User: The target is an N6 adenine-specific DNA methyltransferase N-terminal domain-containing protein from Streptococcaceae.

Target sequence: MNNSKLPIFQSNDINISNEVNMVWSIANTLRGAYRADKYRDVIIPLFVIARLEAALLPTKQSVVEAYAKNQNTPKQVLESISGYKYYNASKFTLKNLLDEPDNIKTNFESYLEGYSNRVQDILKSLNLAPKSI

Starting nanobody, numbered sequentially along the chain: QVQLQESGGGLVQAGGSLRLSCAASGSVSSIIMMGWYRQAPGKQRELLASIDSYGITIYADSVKDRFTISRDNAKNTVYLQINSLKPEDTAVYYCNSAKPDPNFNPLEYWGQGTQVTVSS

Structure prediction before any mutation:
Amino acid sequence: MNNSKLPIFQSNDINISNEVNMVWSIANTLRGAYRADKYRDVIIPLFVIARLEAALLPTKQSVVEAYAKNQNTPKQVLESISGYKYYNASKFTLKNLLDEPDNIKTNFESYLEGYSNRVQDILKSLNLAPKSI
Amino acid sequence: QVQLQESGGGLVQAGGSLRLSCAASGSVSSIIMMGWYRQAPGKQRELLASIDSYGITIYADSVKDRFTISRDNAKNTVYLQINSLKPEDTAVYYCNSAKPDPNFNPLEYWGQGTQVTVSS
């Protein structure tokens, strides 16, 4: 998969950010997997998730490793490692979901389940909780 | 603006194949995905296939074993290969494109459509 391409057709002038392309690609792939016909049902919640992930990325690998070593690690320890009152302990990022588009439904649900409890309430309010998809 | 021109439709016998083309012109550099839809008389328009800037494709379950979407970036064109055609595939086939909007609403553009008629 070529993750460096922004528009569907090549041009000398690229006007769309990589984050926008990523969110739209995930949204389109998810609507196929969930049989949704409209981009907007998924696109706005995904931009919210992308902002949360961006804040966590610098420390995410350390959180994932700590959780993998001991799945009983206290939540406060994982929060201290993340630097926020929330974290994501799954191995997935939004970008790497696109590496396996045929598995995107399962992998996206695993990704969402990796968020700490404080984020789960936000996901429910956006209709993105794993059981509400 | 984006303009889409479909071609390649026509009359074909059941079991036959067609290759539909959709040439994009205008502000094509910002298109991030394109798709094919169809609409039979009295029915709602239904999504058949799409392709995005990462090359990821999706298909409706009803056509996934018979239809293939592809692209030719040099010609700003996407294709829909439609095989093993049945009379129920008779419809007007539309090309669609999407561009991101700063307010997160899609800007969609539609072609005029190309008729596919499958005789028994």

Advisor: Every structure and change in binding here is a computational prediction, not a measurement.

User: What does D52E do in the nanobody's CDR2?

Advisor: Predicted binding is weaker. The binder's Asp52 hydrogen-bonds to Ser25, on a target helix, and with Glu the model finds no reliable pose. The charge is the same, so the extra methylene may put the carboxylate out of position.

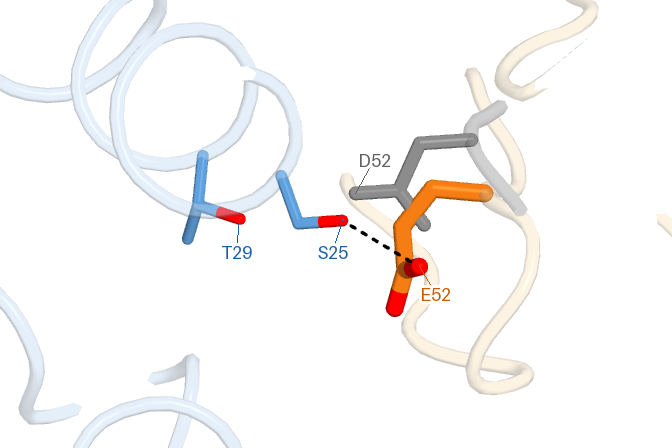
D52E near target Ser25 and Thr29, with the old side chain gray, the new one orange and target residues blue. Throughout, dashed lines are the polar contacts of just the one model drawn; a bond that most other predictions lack is treated as absent in the text.

User: How about I32R/M33K in CDR1?

Advisor: This variant has weaker predicted binding and no dependable placement. In the incumbent, still the starting design, Ile32 rests against target Trp24 and Met33 against target Asn28. Long, charged side chains may suit these packing roles poorly, though neither mutation can be blamed individually.

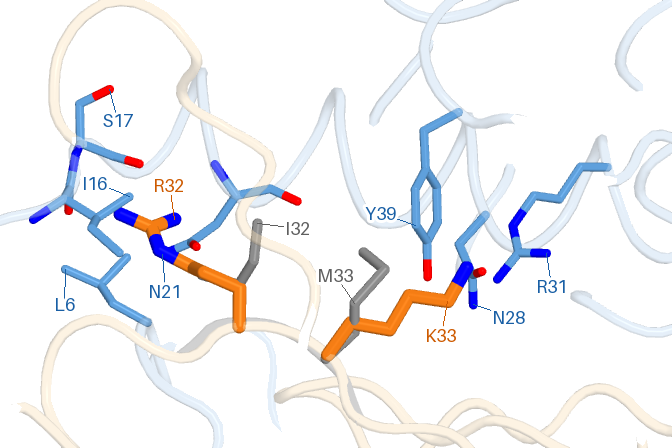
I32R/M33K overlaid on the earlier pose, with target residues including Asn21, Asn28 and Arg31.

User: And A98M, in CDR3?

Advisor: Predicted binding is stronger. Ala98 has no consistent contact with the target, whereas Met reaches its Trp24 and Tyr39. A flexible, nonpolar side chain suits aromatic faces, and this new packing probably outweighs the lost contact between binder Phe104 and target Ile44. The variant becomes the incumbent.

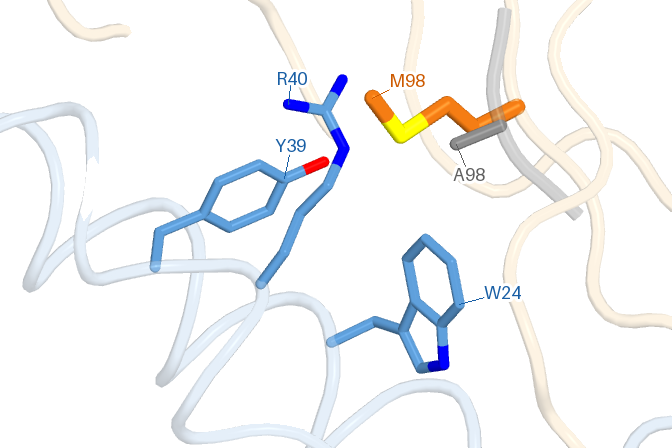
A98M beside target Trp24, Tyr39 and Arg40.

User: With Met98 in place, what happens with D52H?

Advisor: The prediction is for much weaker binding. Asp52 both touches and hydrogen-bonds to target Ser25, while the His variant cannot be docked with confidence. Histidine can form hydrogen bonds too, but its bulkier, largely neutral ring seems a poor substitute for a compact carboxylate.

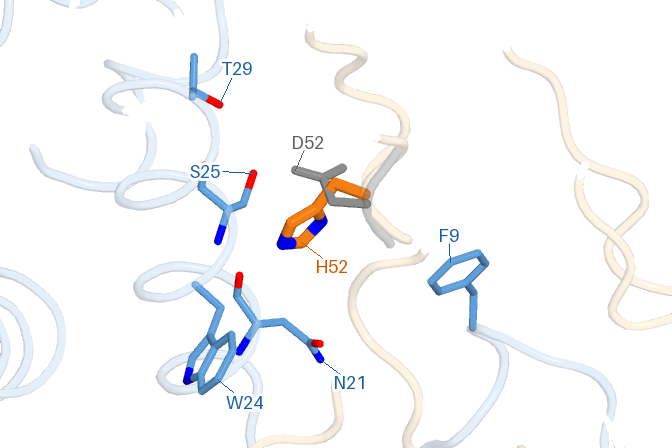
D52H overlaid on the earlier pose, near target Asn21, Trp24 and Ser25.

User: What about a smaller polar residue, D52S?

Advisor: Predicted binding is far weaker. No credible pose emerges to show what replaces the aspartate's bond to target Ser25. Serine adds no bulk, so crowding is an unlikely cause, and the missing charge or shorter reach may matter instead.

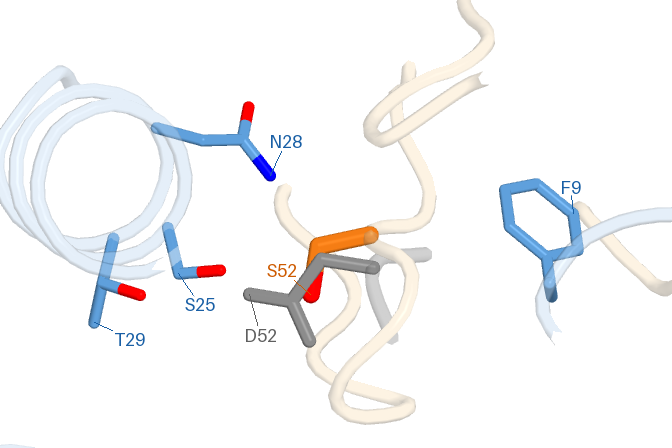
D52S with target Phe9, Ser25, Asn28 and Thr29.

User: How does Y54W fare, further along CDR2?

Advisor: It weakens predicted binding and leaves the pose uncertain. The binder's Tyr54 nestles among target Asn21, Met22, Ser25 and Leu98. Tryptophan is also aromatic, but its larger ring system may not match a spot that accommodates tyrosine.

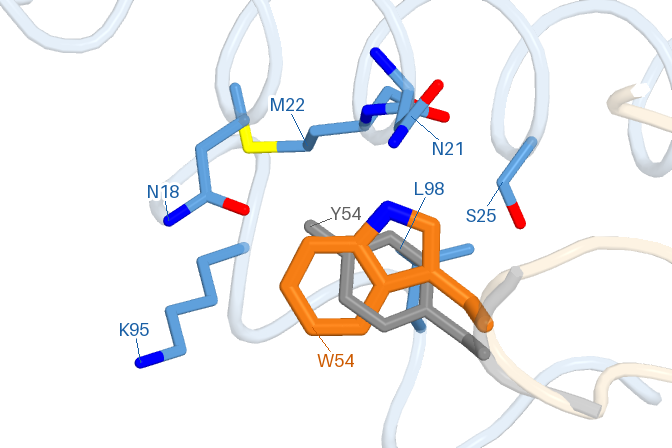
Y54W among target residues including Asn21, Met22, Ser25 and Leu98.

User: What comes of I31T/D52T?

Advisor: Binding is predicted to be much weaker, with no trustworthy pose. In the incumbent, CDR1's Ile31 lies against Phe9 in a target loop, and Asp52 bonds to target Ser25. Threonine makes the first position less hydrophobic and removes the charge from the second. Other replacements of Asp52 do badly alone, so this says little about I31T.

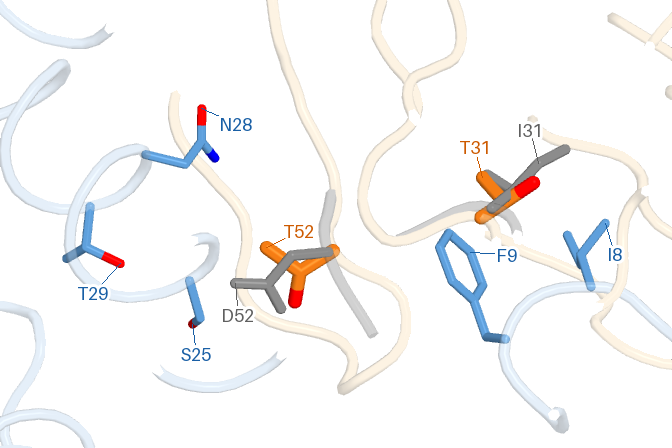
I31T/D52T overlaid on the earlier pose, near target Ile8, Phe9 and Ser25.

User: What about I58K/P106A, in CDR2 and CDR3?

Advisor: Together they strengthen predicted binding. Ile58 packs against target Asn28 and Gly32, while Lys lies along target Thr29 and hydrogen-bonds to its backbone. Pro106 touches target Trp24, and Ala keeps that contact, adds target Ala36 and Tyr39, and makes a backbone-to-backbone hydrogen bond with Ala36. Unlike proline, alanine has an amide hydrogen to donate, which plausibly allows this bond.

Nearby, the backbone of binder Asn103 gains a bond to target Arg40, and binder Phe104 gains packing on target Ile43 and Ile44. Binder Ser50 loses its bond to target Asn28. The credit cannot be divided between the mutations, and both join Met98 in the incumbent.

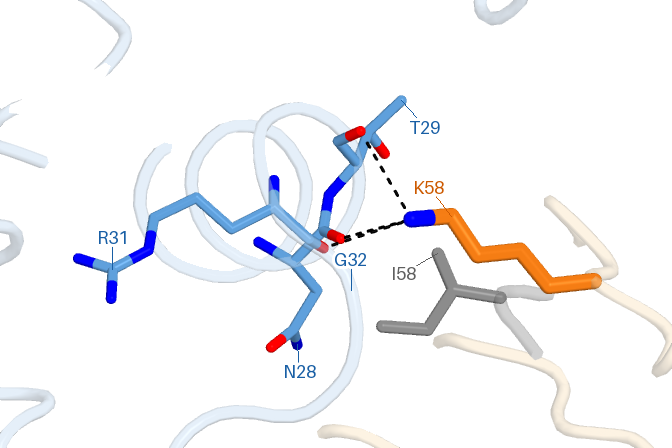
I58K beside target Asn28, Thr29, Arg31 and Gly32.

User: What does D52A/Y54E do on that background?

Advisor: Predicted binding becomes far weaker, and the model cannot settle on a pose. Ala cannot reproduce the side-chain bond from Asp52 to target Ser25. Glu puts a charge where the Tyr54 ring meets a partly nonpolar patch including target Met22 and Leu98. Either mutation could be responsible, or both.

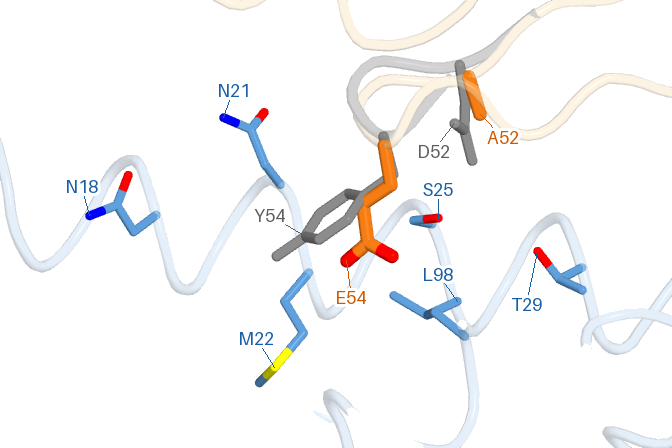
D52A/Y54E overlaid on the earlier pose, near target Met22, Ser25 and Leu98.

User: And D52V by itself?

Advisor: Much weaker binding is predicted, again without a convincing pose. Valine is close to aspartate in size but offers no polar group to target Ser25, so merely filling the space appears insufficient.

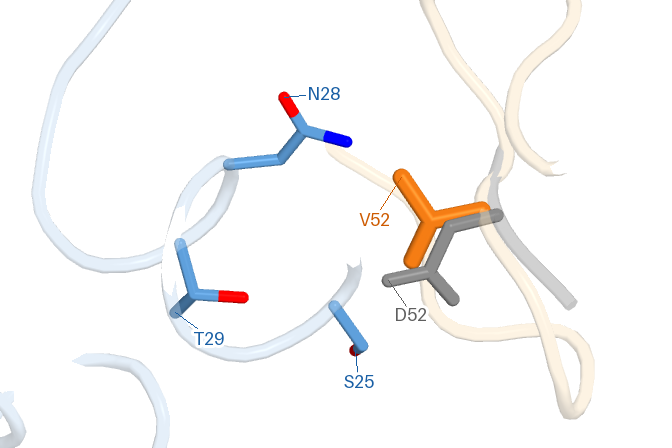
D52V overlaid on the earlier pose, with target Ser25, Asn28 and Thr29.

User: How does CDR3 respond to F104V?

Advisor: Predicted binding is far weaker. The binder's Phe104 packs against target Arg40, Ile43, Ile44 and Phe47, and its backbone bonds to that of Arg40. The Val variant has no reliable placement. Valine is hydrophobic, but probably too short to cover this helical patch as the ring does.

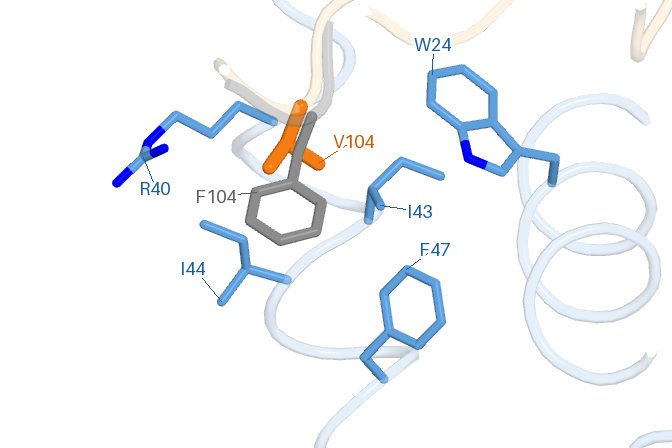
F104V overlaid on the earlier pose, near target Arg40, Ile43, Ile44 and Phe47.

User: What about A106N in the same loop?

Advisor: The model predicts much weaker binding and yields no firm pose. Ala106 tucks against target Trp24, Ala36 and Tyr39. Asparagine could in principle keep the backbone bond to Ala36, so the likelier problem is its larger, polar side chain in a snug, mostly nonpolar space.

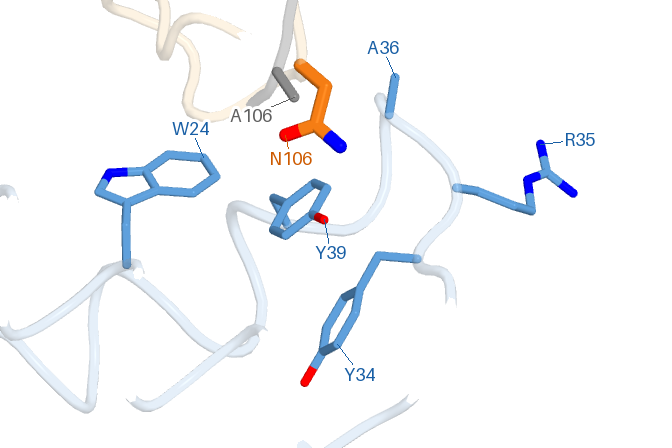
A106N overlaid on the earlier pose, near target Trp24, Ala36 and Tyr39.

User: What is the effect of M33I in CDR1?

Advisor: Predicted binding comes out stronger. The binder's Met33 and its Ile replacement both pack against target Asn28, so the contacts do not explain the gain. A branched, less flexible side chain might steady the loop, but that is conjecture. The incumbent now carries Ile33 alongside Lys58, Met98 and Ala106.

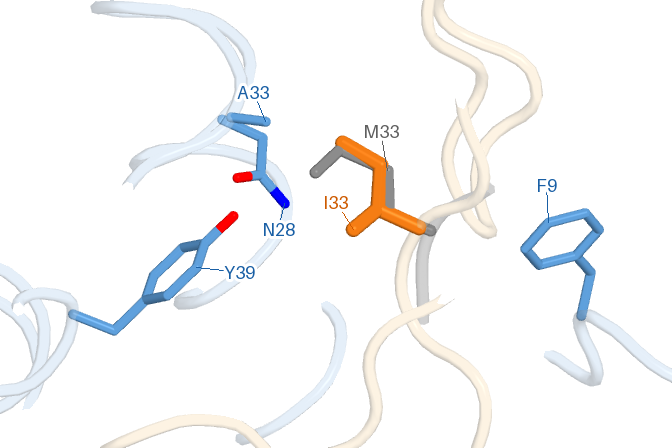
M33I in superposed designs, with target Phe9, Asn28, Ala33 and Tyr39.

User: And S50D, at the start of CDR2?

Advisor: It gives weaker predicted binding. Ser50 has no persistent target contact in the incumbent, and Asp only grazes target Asn28. Meanwhile, binder Lys58 moves onto Asn28 and gives up its packing and backbone bond at target Thr29. The new negative charge may draw the lysine away from a more useful position.

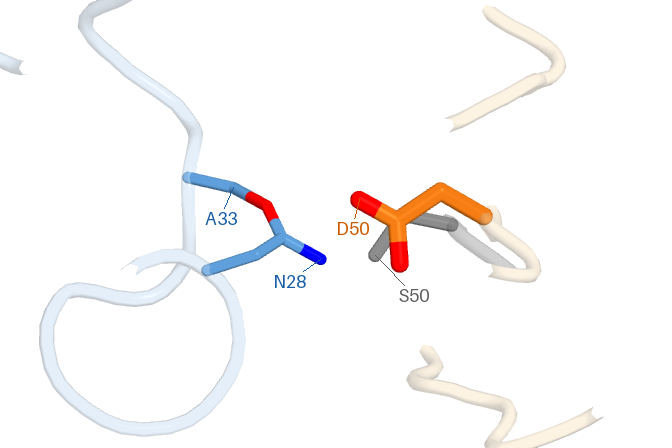
S50D near target Asn28 and Ala33.

User: What does D52S do in the current incumbent?

Advisor: Predicted binding is much weaker here too. This time Ser52 is seen touching target Ser25 and hydrogen-bonding to it, but the binder's pose shifts and its Asn105 loses a bond to the backbone of target Tyr39. A bond to Ser25 is therefore apparently not enough. Taken with the Glu variant, this suggests that aspartate's particular combination of length and charge helps seat the binder.

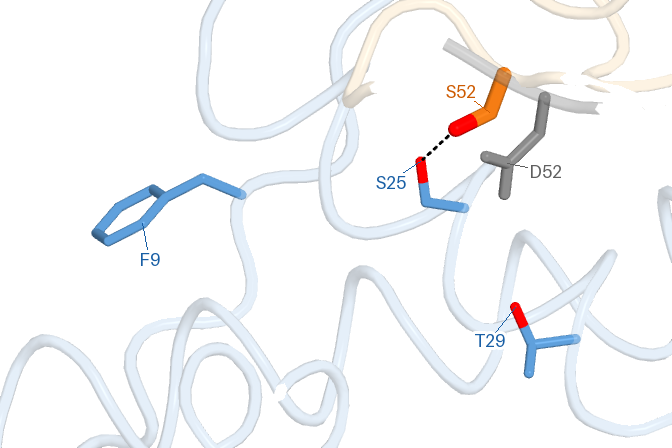
D52S beside target Phe9, Ser25 and Thr29.

User: How about I56L, also in CDR2?

Advisor: The result is far weaker predicted binding. Like Ile56, Leu packs against target Leu98 and Pro101, yet the binder shifts its position. The unchanged partners leave the size of the loss unexplained, although the different branching could alter how the loop sits.

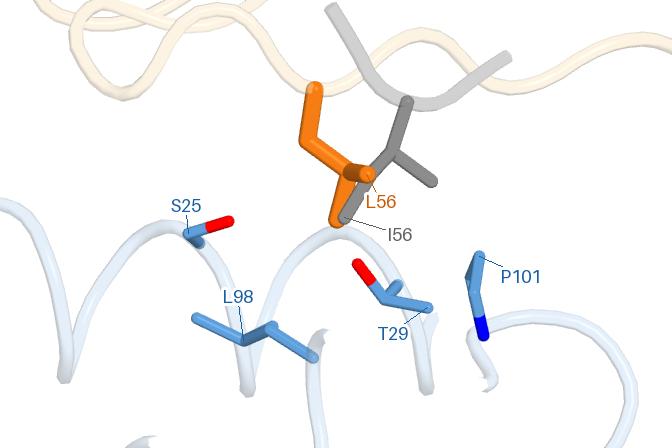
I56L with target Ser25, Thr29, Leu98 and Pro101.

User: What happens with S50D/S53A?

Advisor: Predicted binding is weaker, so the incumbent stands. The binder's Ser53 touches target Phe9 and hydrogen-bonds to target Asn21, whereas Ala, lacking the hydroxyl, only packs against Asn21. Asp50 forms a bond to target Asn28, where Ser50 has no steady contact, and binder Tyr54 gains one to the backbone of target Met22.

However, binder Lys58 loses its hold on target Thr29 and Gly32. It also leaves Thr29 with S50D alone, which suggests a recurring cost of Asp50. The separate effect of S53A remains unclear.

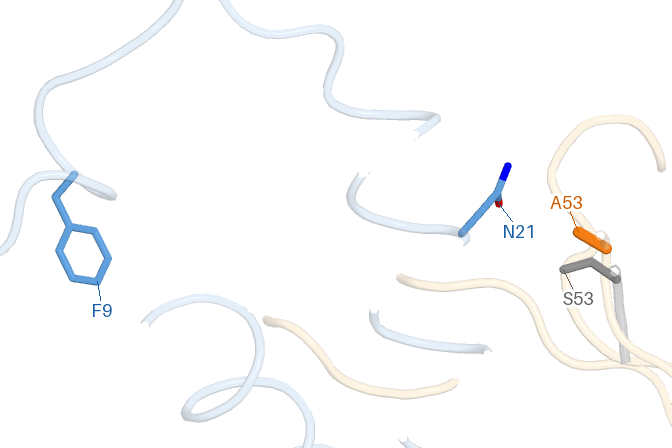
S53A beside target Phe9 and Asn21.

User: Which design comes out best overall?

Advisor: The one carrying M33I/I58K/A98M/P106A. Its predicted binding is far stronger than the starting nanobody's, with moderate confidence in the modelled interface.

Final sequence: QVQLQESGGGLVQAGGSLRLSCAASGSVSSIIIMGWYRQAPGKQRELLASIDSYGITKYADSVKDRFTISRDNAKNTVYLQINSLKPEDTAVYYCNSMKPDPNFNALEYWGQGTQVTVSS

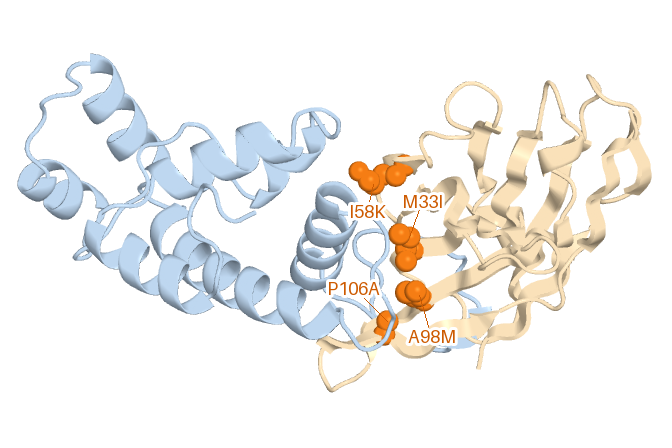
The whole final complex, with the target pale blue, the binder pale orange and side chains that differ from the start as orange spheres.

User: What does this target want from a binder?

Advisor: In CDR2, the predictions favor Asp52 facing target Ser25, flanked by shape-specific packing from Tyr54 and Ile56 around target Leu98. The binder's Ser53 supplies a hydroxyl to target Asn21, and Lys58 reaches the backbone of target Thr29, though neither is changed in isolation.

In CDR3, they favor a large aromatic residue, Phe104, on the target's Ile43, Ile44 and Phe47, and a longer nonpolar one, Met98, against target Tyr39. Position 106 seems best kept small, with a backbone free to pair with target Ala36. In CDR1, the favored design has nonpolar Ile31, Ile32 and Ile33 on target Phe9, Trp24 and Asn28, respectively.

The predictions argue against replacing Asp52, shrinking Phe104, putting Asn at 106 or Asp at 50, and placing positive charges at both 32 and 33. Even conservative mutations such as D52E, Y54W and I56L weaken predicted binding, so this surface appears to need the matching shape as well as the matching chemistry.